The target is a DUF503 domain-containing protein from Chloroflexota.

Target sequence: MIVSVCKLFLILPSRSLKDKRRIVRSLTEKAASRFRISVSEVDSNDVPAAAVIGMSSVSSESRHANSIIDRAIEFIQAERPDIEMMDVERETLTGF

Starting nanobody, numbered sequentially along its chain: EVQLVESGGGLVQAGGSLRLSCVASGITDYVKALAWYRQPPGNERDWVATIGNELRVYADSVKGRFTVSRDNAKNTLYLQMNSLEPEDTATYYCWDIIRKIWGQGTLVTVSS

Backbone model:
Amino acid sequence: MIVSVCKLFLILPSRSLKDKRRIVRSLTEKAASRFRISVSEVDSNDVPAAAVIGMSSVSSESRHANSIIDRAIEFIQAERPDIEMMDVERETLTGF
Amino acid sequence: EVQLVESGGGLVQAGGSLRLSCVASGITDYVKALAWYRQPPGNERDWVATIGNELRVYADSVKGRFTVSRDNAKNTLYLQMNSLEPEDTATYYCWDIIRKIWGQGTLVTVSS
């Protein structure tokens, strides 16, 4: 079993935690629905203009699991071109 | 070890200006995203501003008066504070959002 995981570090044009949660929820729900993967805000913080989104994809093949995550990242950037993706941490988990 | 050190704090009269610096050391790249916070005496730490690549986002209480900027060649981030008010009196901290590292703080006192 292969699991592809990723953390996306985002800067958002939001000045309140309420506005941040609205934007993040919209992104996570759309990505999860589009790609049928697990997507959630992770590493919660009190910075109104910053969020971390975690994603995971499961497959029997590493290339396929990673390809789904790649497409999900591209979707998020296209959906909200007004956000900045500051860092992407990735790992492919094997041996399960 | 990665460290952040704030400087530029001091005593200033209301209506005055100060520029705070946040110098990063012990890094192999640069500070990608930083937030400025402040802690008024006897109060909680409040968010002030955030800087990313292009985005600069400000709390309502400082919008139009404070500006964030960066000089990646010097590994330094700045908070320009104009039209200071006594309510801006606080210890100011920089926070590396990705590395989750606080600076030590620099005190700003605005007298009336």

All structures and binding outcomes here come from computation, and none from measurement.

Q: Is the L55D variant predicted to bind less well than the reference, initially the starting nanobody?

A: Yes, far less well. In the binder's CDR2, Leu55 nestles against the target's Ile11, Leu12, Pro13 and Glu84. Aspartate keeps a backbone hydrogen bond to Glu84 but loses Leu12 and Pro13. It probably suffers both from covering less nonpolar surface and from placing a negative charge beside Glu84.

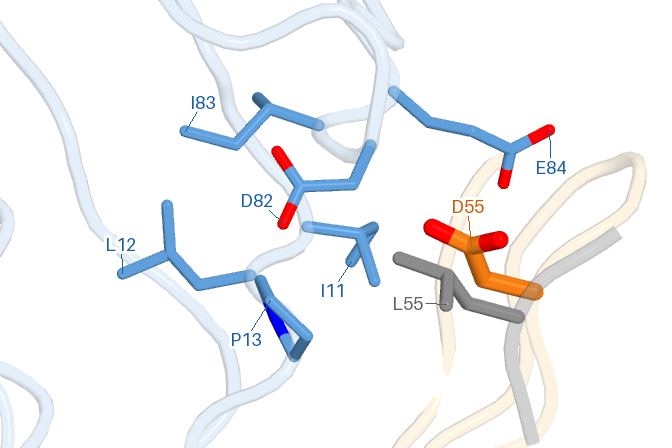
L55D near Ile11, Leu12, Pro13 and Glu84, with the old side chain gray, the new one orange and target residues blue. In every panel, a dashed line is a polar contact in that particular model; the text counts only contacts that most of the models share.

Q: What's the predicted binding verdict on W95F+I97L?

A: Favorable: stronger binding, and this variant becomes the reference. In CDR3, Trp95 only grazes the target's Val47, and Phe95 has no lasting contact. Leu97 rests on the target's Ala50, as isoleucine does, while binder Tyr37 loses its hydrogen bond to the backbone of target Asp46. These contacts don't explain the gain, and neither substitution can claim it alone.

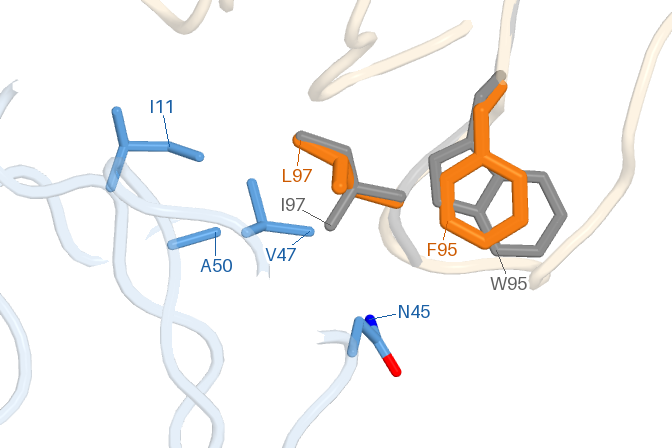
W95F+I97L with target Ile11, Val47 and Ala50.

Q: Would A33I+G52W be expected to help or hurt the interaction?

A: Hurt, badly, and the variant cannot be placed reliably on the target. In the reference, Ala33 of CDR1 lies against the target's Ile11 and Met86, while Gly52 of CDR2 skims those residues and Glu84. The larger side chains may not fit, though their effects cannot be separated here.

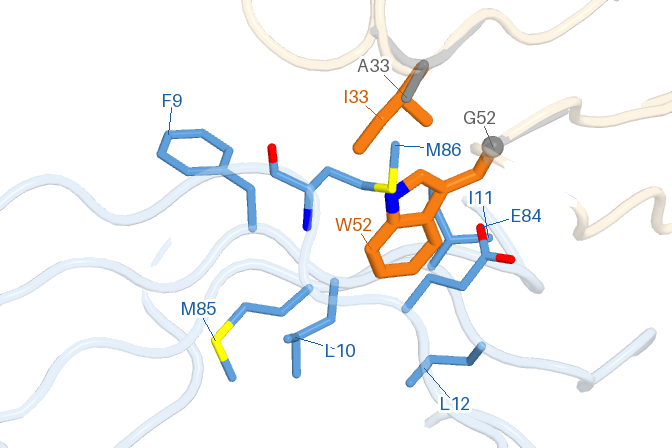
A33I+G52W laid onto the reference pose, near target Ile11, Glu84 and Met86.

Q: If G52F were made, would predicted binding suffer?

A: Yes, severely, again with no trustworthy binding arrangement. Enlarging the binder's position 52 is therefore enough by itself. Glycine, having no side chain, likely lets CDR2 approach the target's Ile11, Glu84 and Met86 more closely than a ring allows.

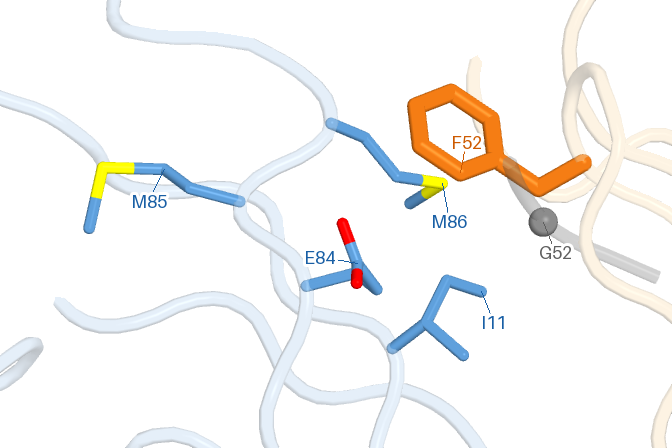
G52F with target Ile11, Glu84 and Met86.

Q: Assume V57E is introduced. Is binding predicted to drop?

A: Yes, it is predicted to drop. Val57 in CDR2 sits against the target's Arg15 and Ala49. Glutamate gives up both for Pro13 and forms no salt bridge with the arginine, suggesting that this spot favors compact nonpolar contact over a complementary charge.

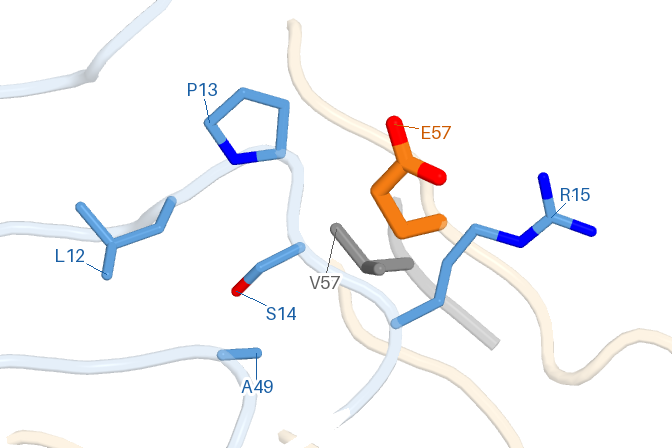
V57E with target Pro13, Arg15 and Ala49.

Q: Relative to the reference, is N53H+V57F modelled as a tighter or a looser binder?

A: Much looser. His53 in CDR2 preserves asparagine's contact with target Met86 and backbone hydrogen bond to Glu84. Phe57 keeps Ala49 but leaves Arg15 for Ile11, Leu12 and Pro13. Binder Leu55 shifts from Leu12 and Pro13 toward Ile83, and framework Trp47 loses Arg15. The ring may be displacing its neighbors, although histidine could also contribute.

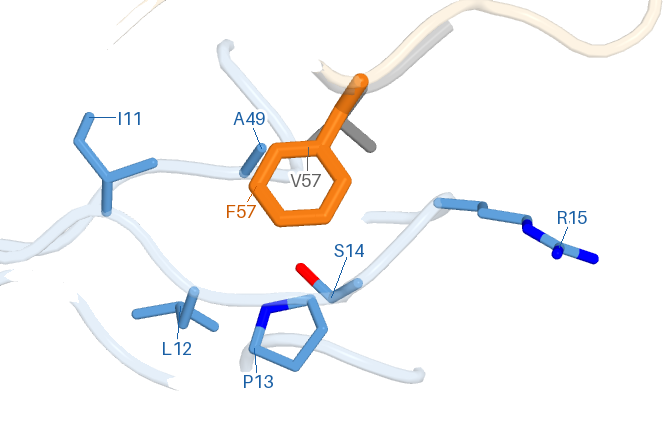
V57F with target Ile11, Leu12, Pro13, Arg15 and Ala49.

Q: Is the N53D+L55F variant predicted to bind less well than the reference?

A: Yes, by a wide margin. Asp53 retains asparagine's contacts but brings a negative charge near the target's Glu84. Phe55 trades the target's Leu12 and Pro13 for Asp82 and Ile83, and binder Glu54 now leans on Glu84. Repulsion, a poorly fitting ring, or both could be responsible.

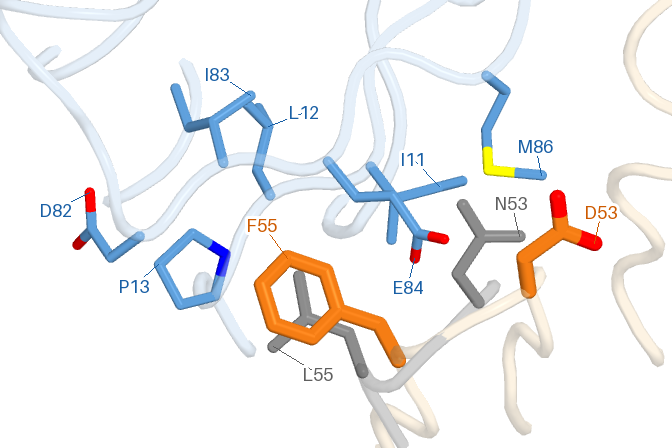
N53D+L55F with target Ile11, Asp82, Ile83, Glu84 and Met86.

Q: What's the computed binding verdict on E54D?

A: Indifferent: no real change, so the reference stays. This CDR2 residue hydrogen-bonds to the target's Glu84 through its backbone, which either side chain permits. Aspartate's charge sits close to Glu84 without evident cost.

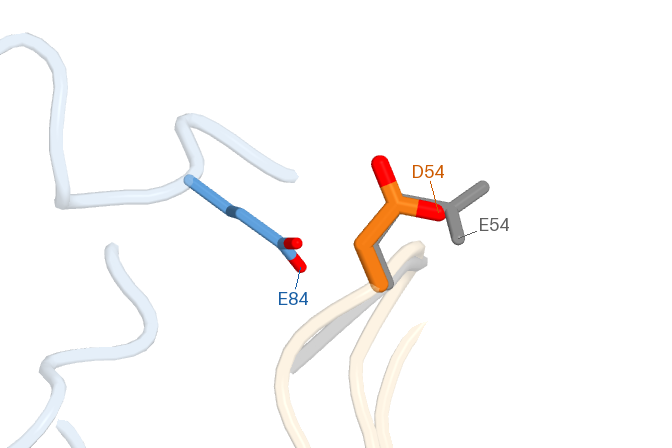
E54D beside target Glu84.

Q: Would L55G be expected to help or hurt the interaction?

A: Hurt. Gly55 maintains the backbone hydrogen bond to target Glu84, but leucine's packing against Ile11, Leu12, Pro13 and Glu84 disappears. With no charge introduced, this suggests that the packing itself matters. The penalty is milder than with aspartate, consistent with an added cost for that charge.

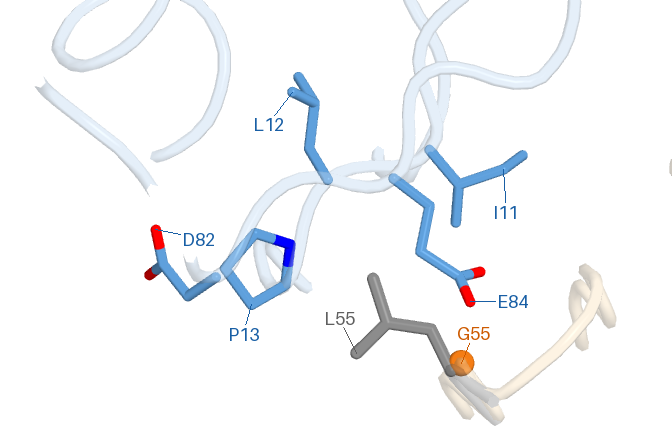
L55G with target Ile11, Leu12, Pro13 and Glu84.

Q: If T50V were made, would predicted binding suffer?

A: No, it would improve, and this variant becomes the reference. Both residues at this CDR2 position touch the target's Ile11 and Ala49. Valine replaces threonine's hydroxyl with a methyl group at nearly the same size, which probably suits those nonpolar partners better. Binder Tyr37 also gains a hydrogen bond to target Asp46 and contact with Val47, while binder Lys32 picks up Met86.

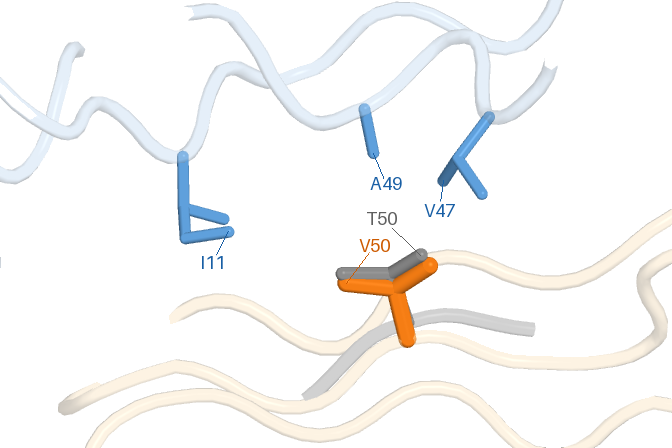
T50V with target Ile11, Val47 and Ala49.

Q: Assume I98L is introduced. Is binding predicted to drop?

A: No, it is predicted to stay about level, and the reference is kept. Leu98 in CDR3 meets the target's Phe9, Met86 and Asp87, just as isoleucine does, although binder Lys32 slips off Met86. Either branching pattern appears acceptable here.

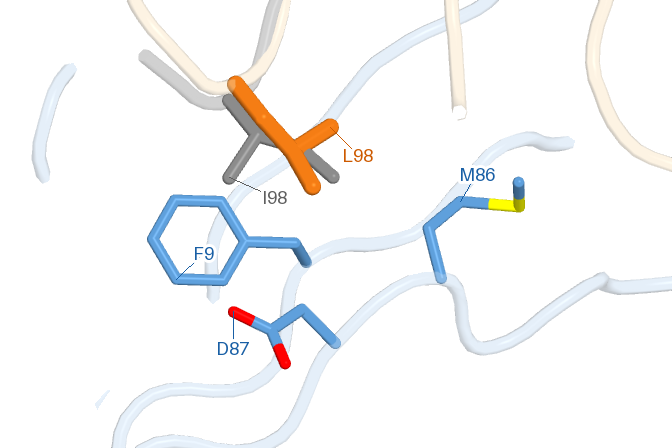
I98L with target Phe9, Met86 and Asp87.

Q: Relative to the reference, is L55R modelled as a tighter or a looser binder?

A: Looser. Arg55 reaches all of leucine's target partners and adds a hydrogen bond to the backbone of Asp82, so the contacts alone don't account for the decline. Taking a charged group partly out of water, against Ile11, Leu12 and Pro13, may cost more than the new bond returns.

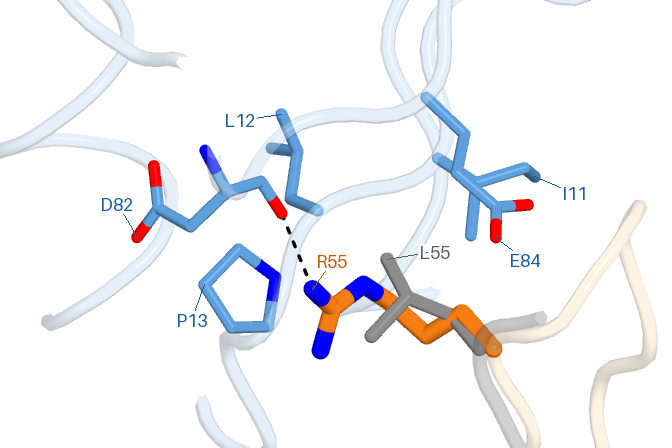
L55R with target Ile11, Leu12, Pro13, Asp82 and Glu84.

Q: Is the K32L+G52R variant predicted to bind less well than the reference?

A: Yes, far less well, and its position on the target is uncertain. In the reference, Lys32 of CDR1 lies along target Met86 and forms a salt bridge with Asp87, which leucine cannot make. Arginine adds bulk at position 52, as in the other poorly placed variants. Crowding is plausible, but the lysine's share remains unknown.

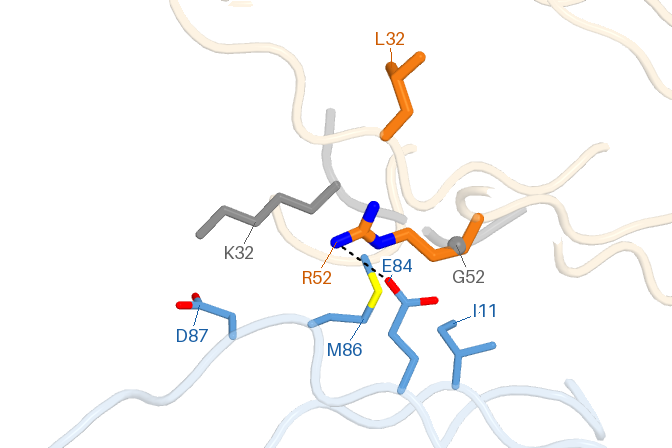
K32L+G52R with target Ile11, Glu84, Met86 and Asp87.

Q: What's the predicted binding verdict on V57A?

A: Unfavorable: weaker binding. Ala57 loses the target's Arg15 and only brushes Ala49, and binder Val50 loses Ile11. Alanine seems too small to fill the space that valine occupies without reaching elsewhere, as glutamate and phenylalanine do.

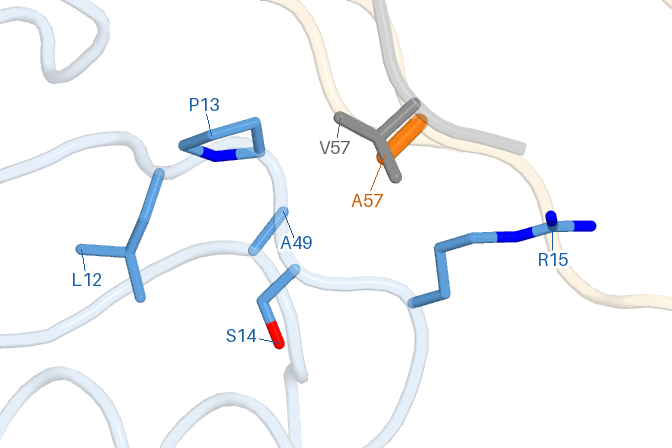
V57A with target Arg15 and Ala49.

Q: Would L97W be expected to help or hurt the interaction?

A: Hurt. Trp97 extends beyond the target's Ala50 to Phe9, Leu10 and Ile11. Meanwhile binder Lys32 loses its salt bridge to Asp87, Ala33 loses Ile11 and Ile98 loses Met86. The large ring apparently wins its contacts at the expense of the surrounding interface.

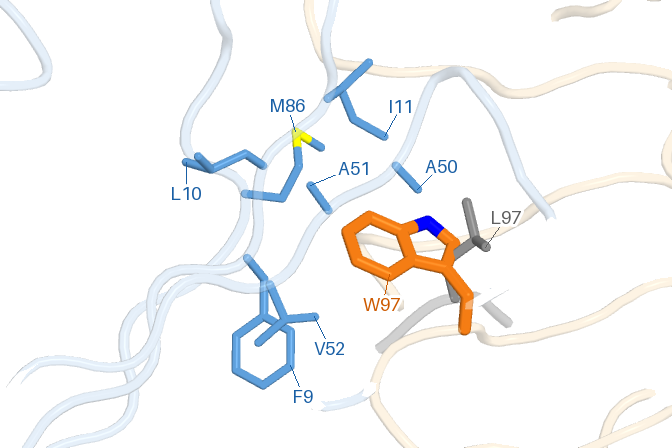
L97W with target Phe9, Leu10, Ile11 and Ala50.

Q: If N53F were made, would predicted binding suffer?

A: No, it would hold roughly steady, leaving the reference in place. Phe53 keeps the backbone hydrogen bond to target Glu84 and the contact with Met86, and also rests against Glu84. Binder Lys100 in CDR3 loses its salt bridge to target Asp43. There seems to be room for a ring here, but no net benefit.

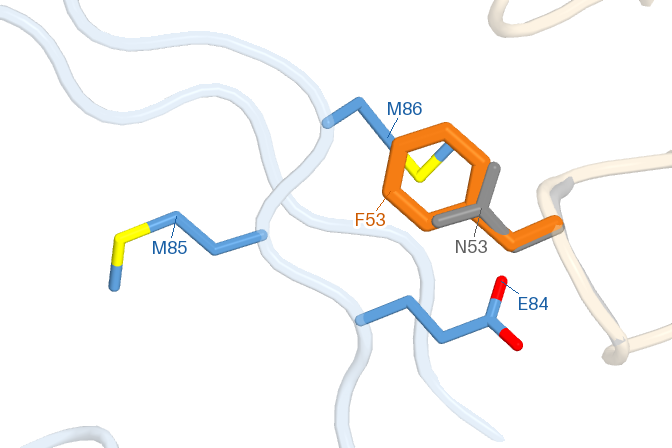
N53F with target Glu84 and Met86.

Q: Assume V50T+L97I is introduced. Is binding predicted to drop?

A: Yes, it is predicted to drop. Both positions revert to their starting residues and keep their target partners, Ile11 and Ala49 for Thr50 and Ala50 for Ile97. However, binder Tyr37 loses its hydrogen bond to Asp46, and Ile98 loses Asp87. This agrees with the earlier gain from T50V but does not isolate position 97.

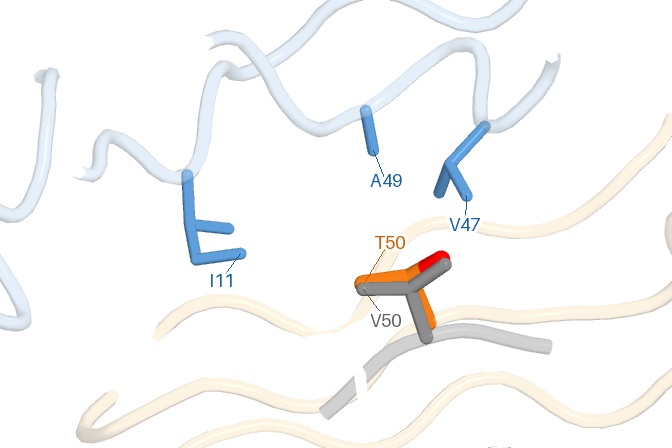
V50T with target Ile11, Val47 and Ala49.

Q: Relative to the reference, is L97F modelled as a tighter or a looser binder?

A: Looser. Phe97 adds the target's Phe9, Ala51 and Val52 to Ala50, while binder Tyr37 loses its hydrogen bond to Asp46. As with tryptophan, an aromatic ring here seems to unsettle contacts elsewhere.

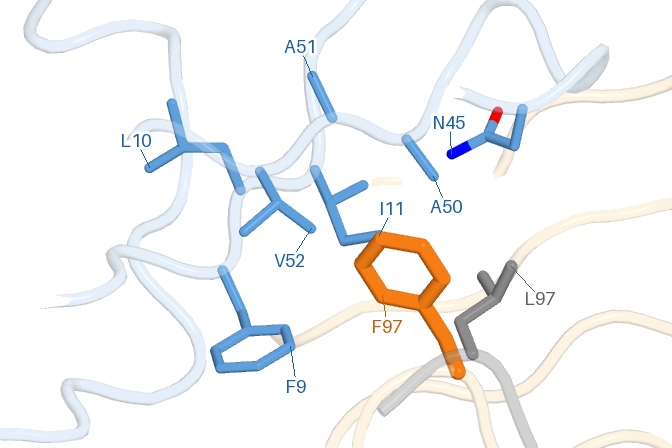
L97F with target Phe9, Ala50, Ala51 and Val52.

The best design overall carries T50V+W95F+I97L and is predicted to bind far better than the starting nanobody, with a confidently modelled interface.

Final sequence: EVQLVESGGGLVQAGGSLRLSCVASGITDYVKALAWYRQPPGNERDWVAVIGNELRVYADSVKGRFTVSRDNAKNTLYLQMNSLEPEDTATYYCFDLIRKIWGQGTLVTVSS

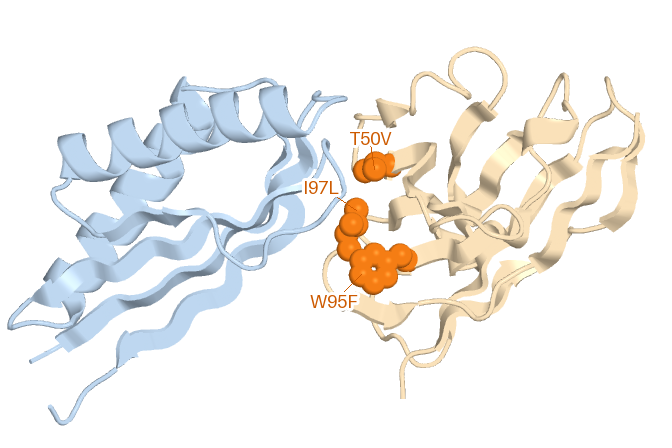
The final complex, with the target pale blue, the binder pale orange and side chains that differ from the start as orange spheres.

The predictions favor a binder that covers the target's nonpolar surface with modestly sized hydrophobic side chains. That means valine at 50 against Ile11 and Ala49, leucine at 55 against Ile11, Leu12 and Pro13, and valine at 57 against Arg15 and Ala49. In CDR3 they favor leucine at 97 over Ala50, gained together with Phe95, and isoleucine or leucine at 98 against Phe9 and Met86. Position 52 is best left as glycine. Positions 53 and 54 bond to Glu84 through their backbones and tolerate some change.

The favored design also pairs binder Lys32 with target Asp87, Tyr37 with Asp46, Asp60 with Arg15 and Lys100 with Asp43, though none of these binder residues is varied alone. The predictions argue against bulk at 52, aromatic rings at 97, and either charge or shrinkage at 55 and 57. On this target, extra contacts are no gain in themselves, especially when they displace existing ones.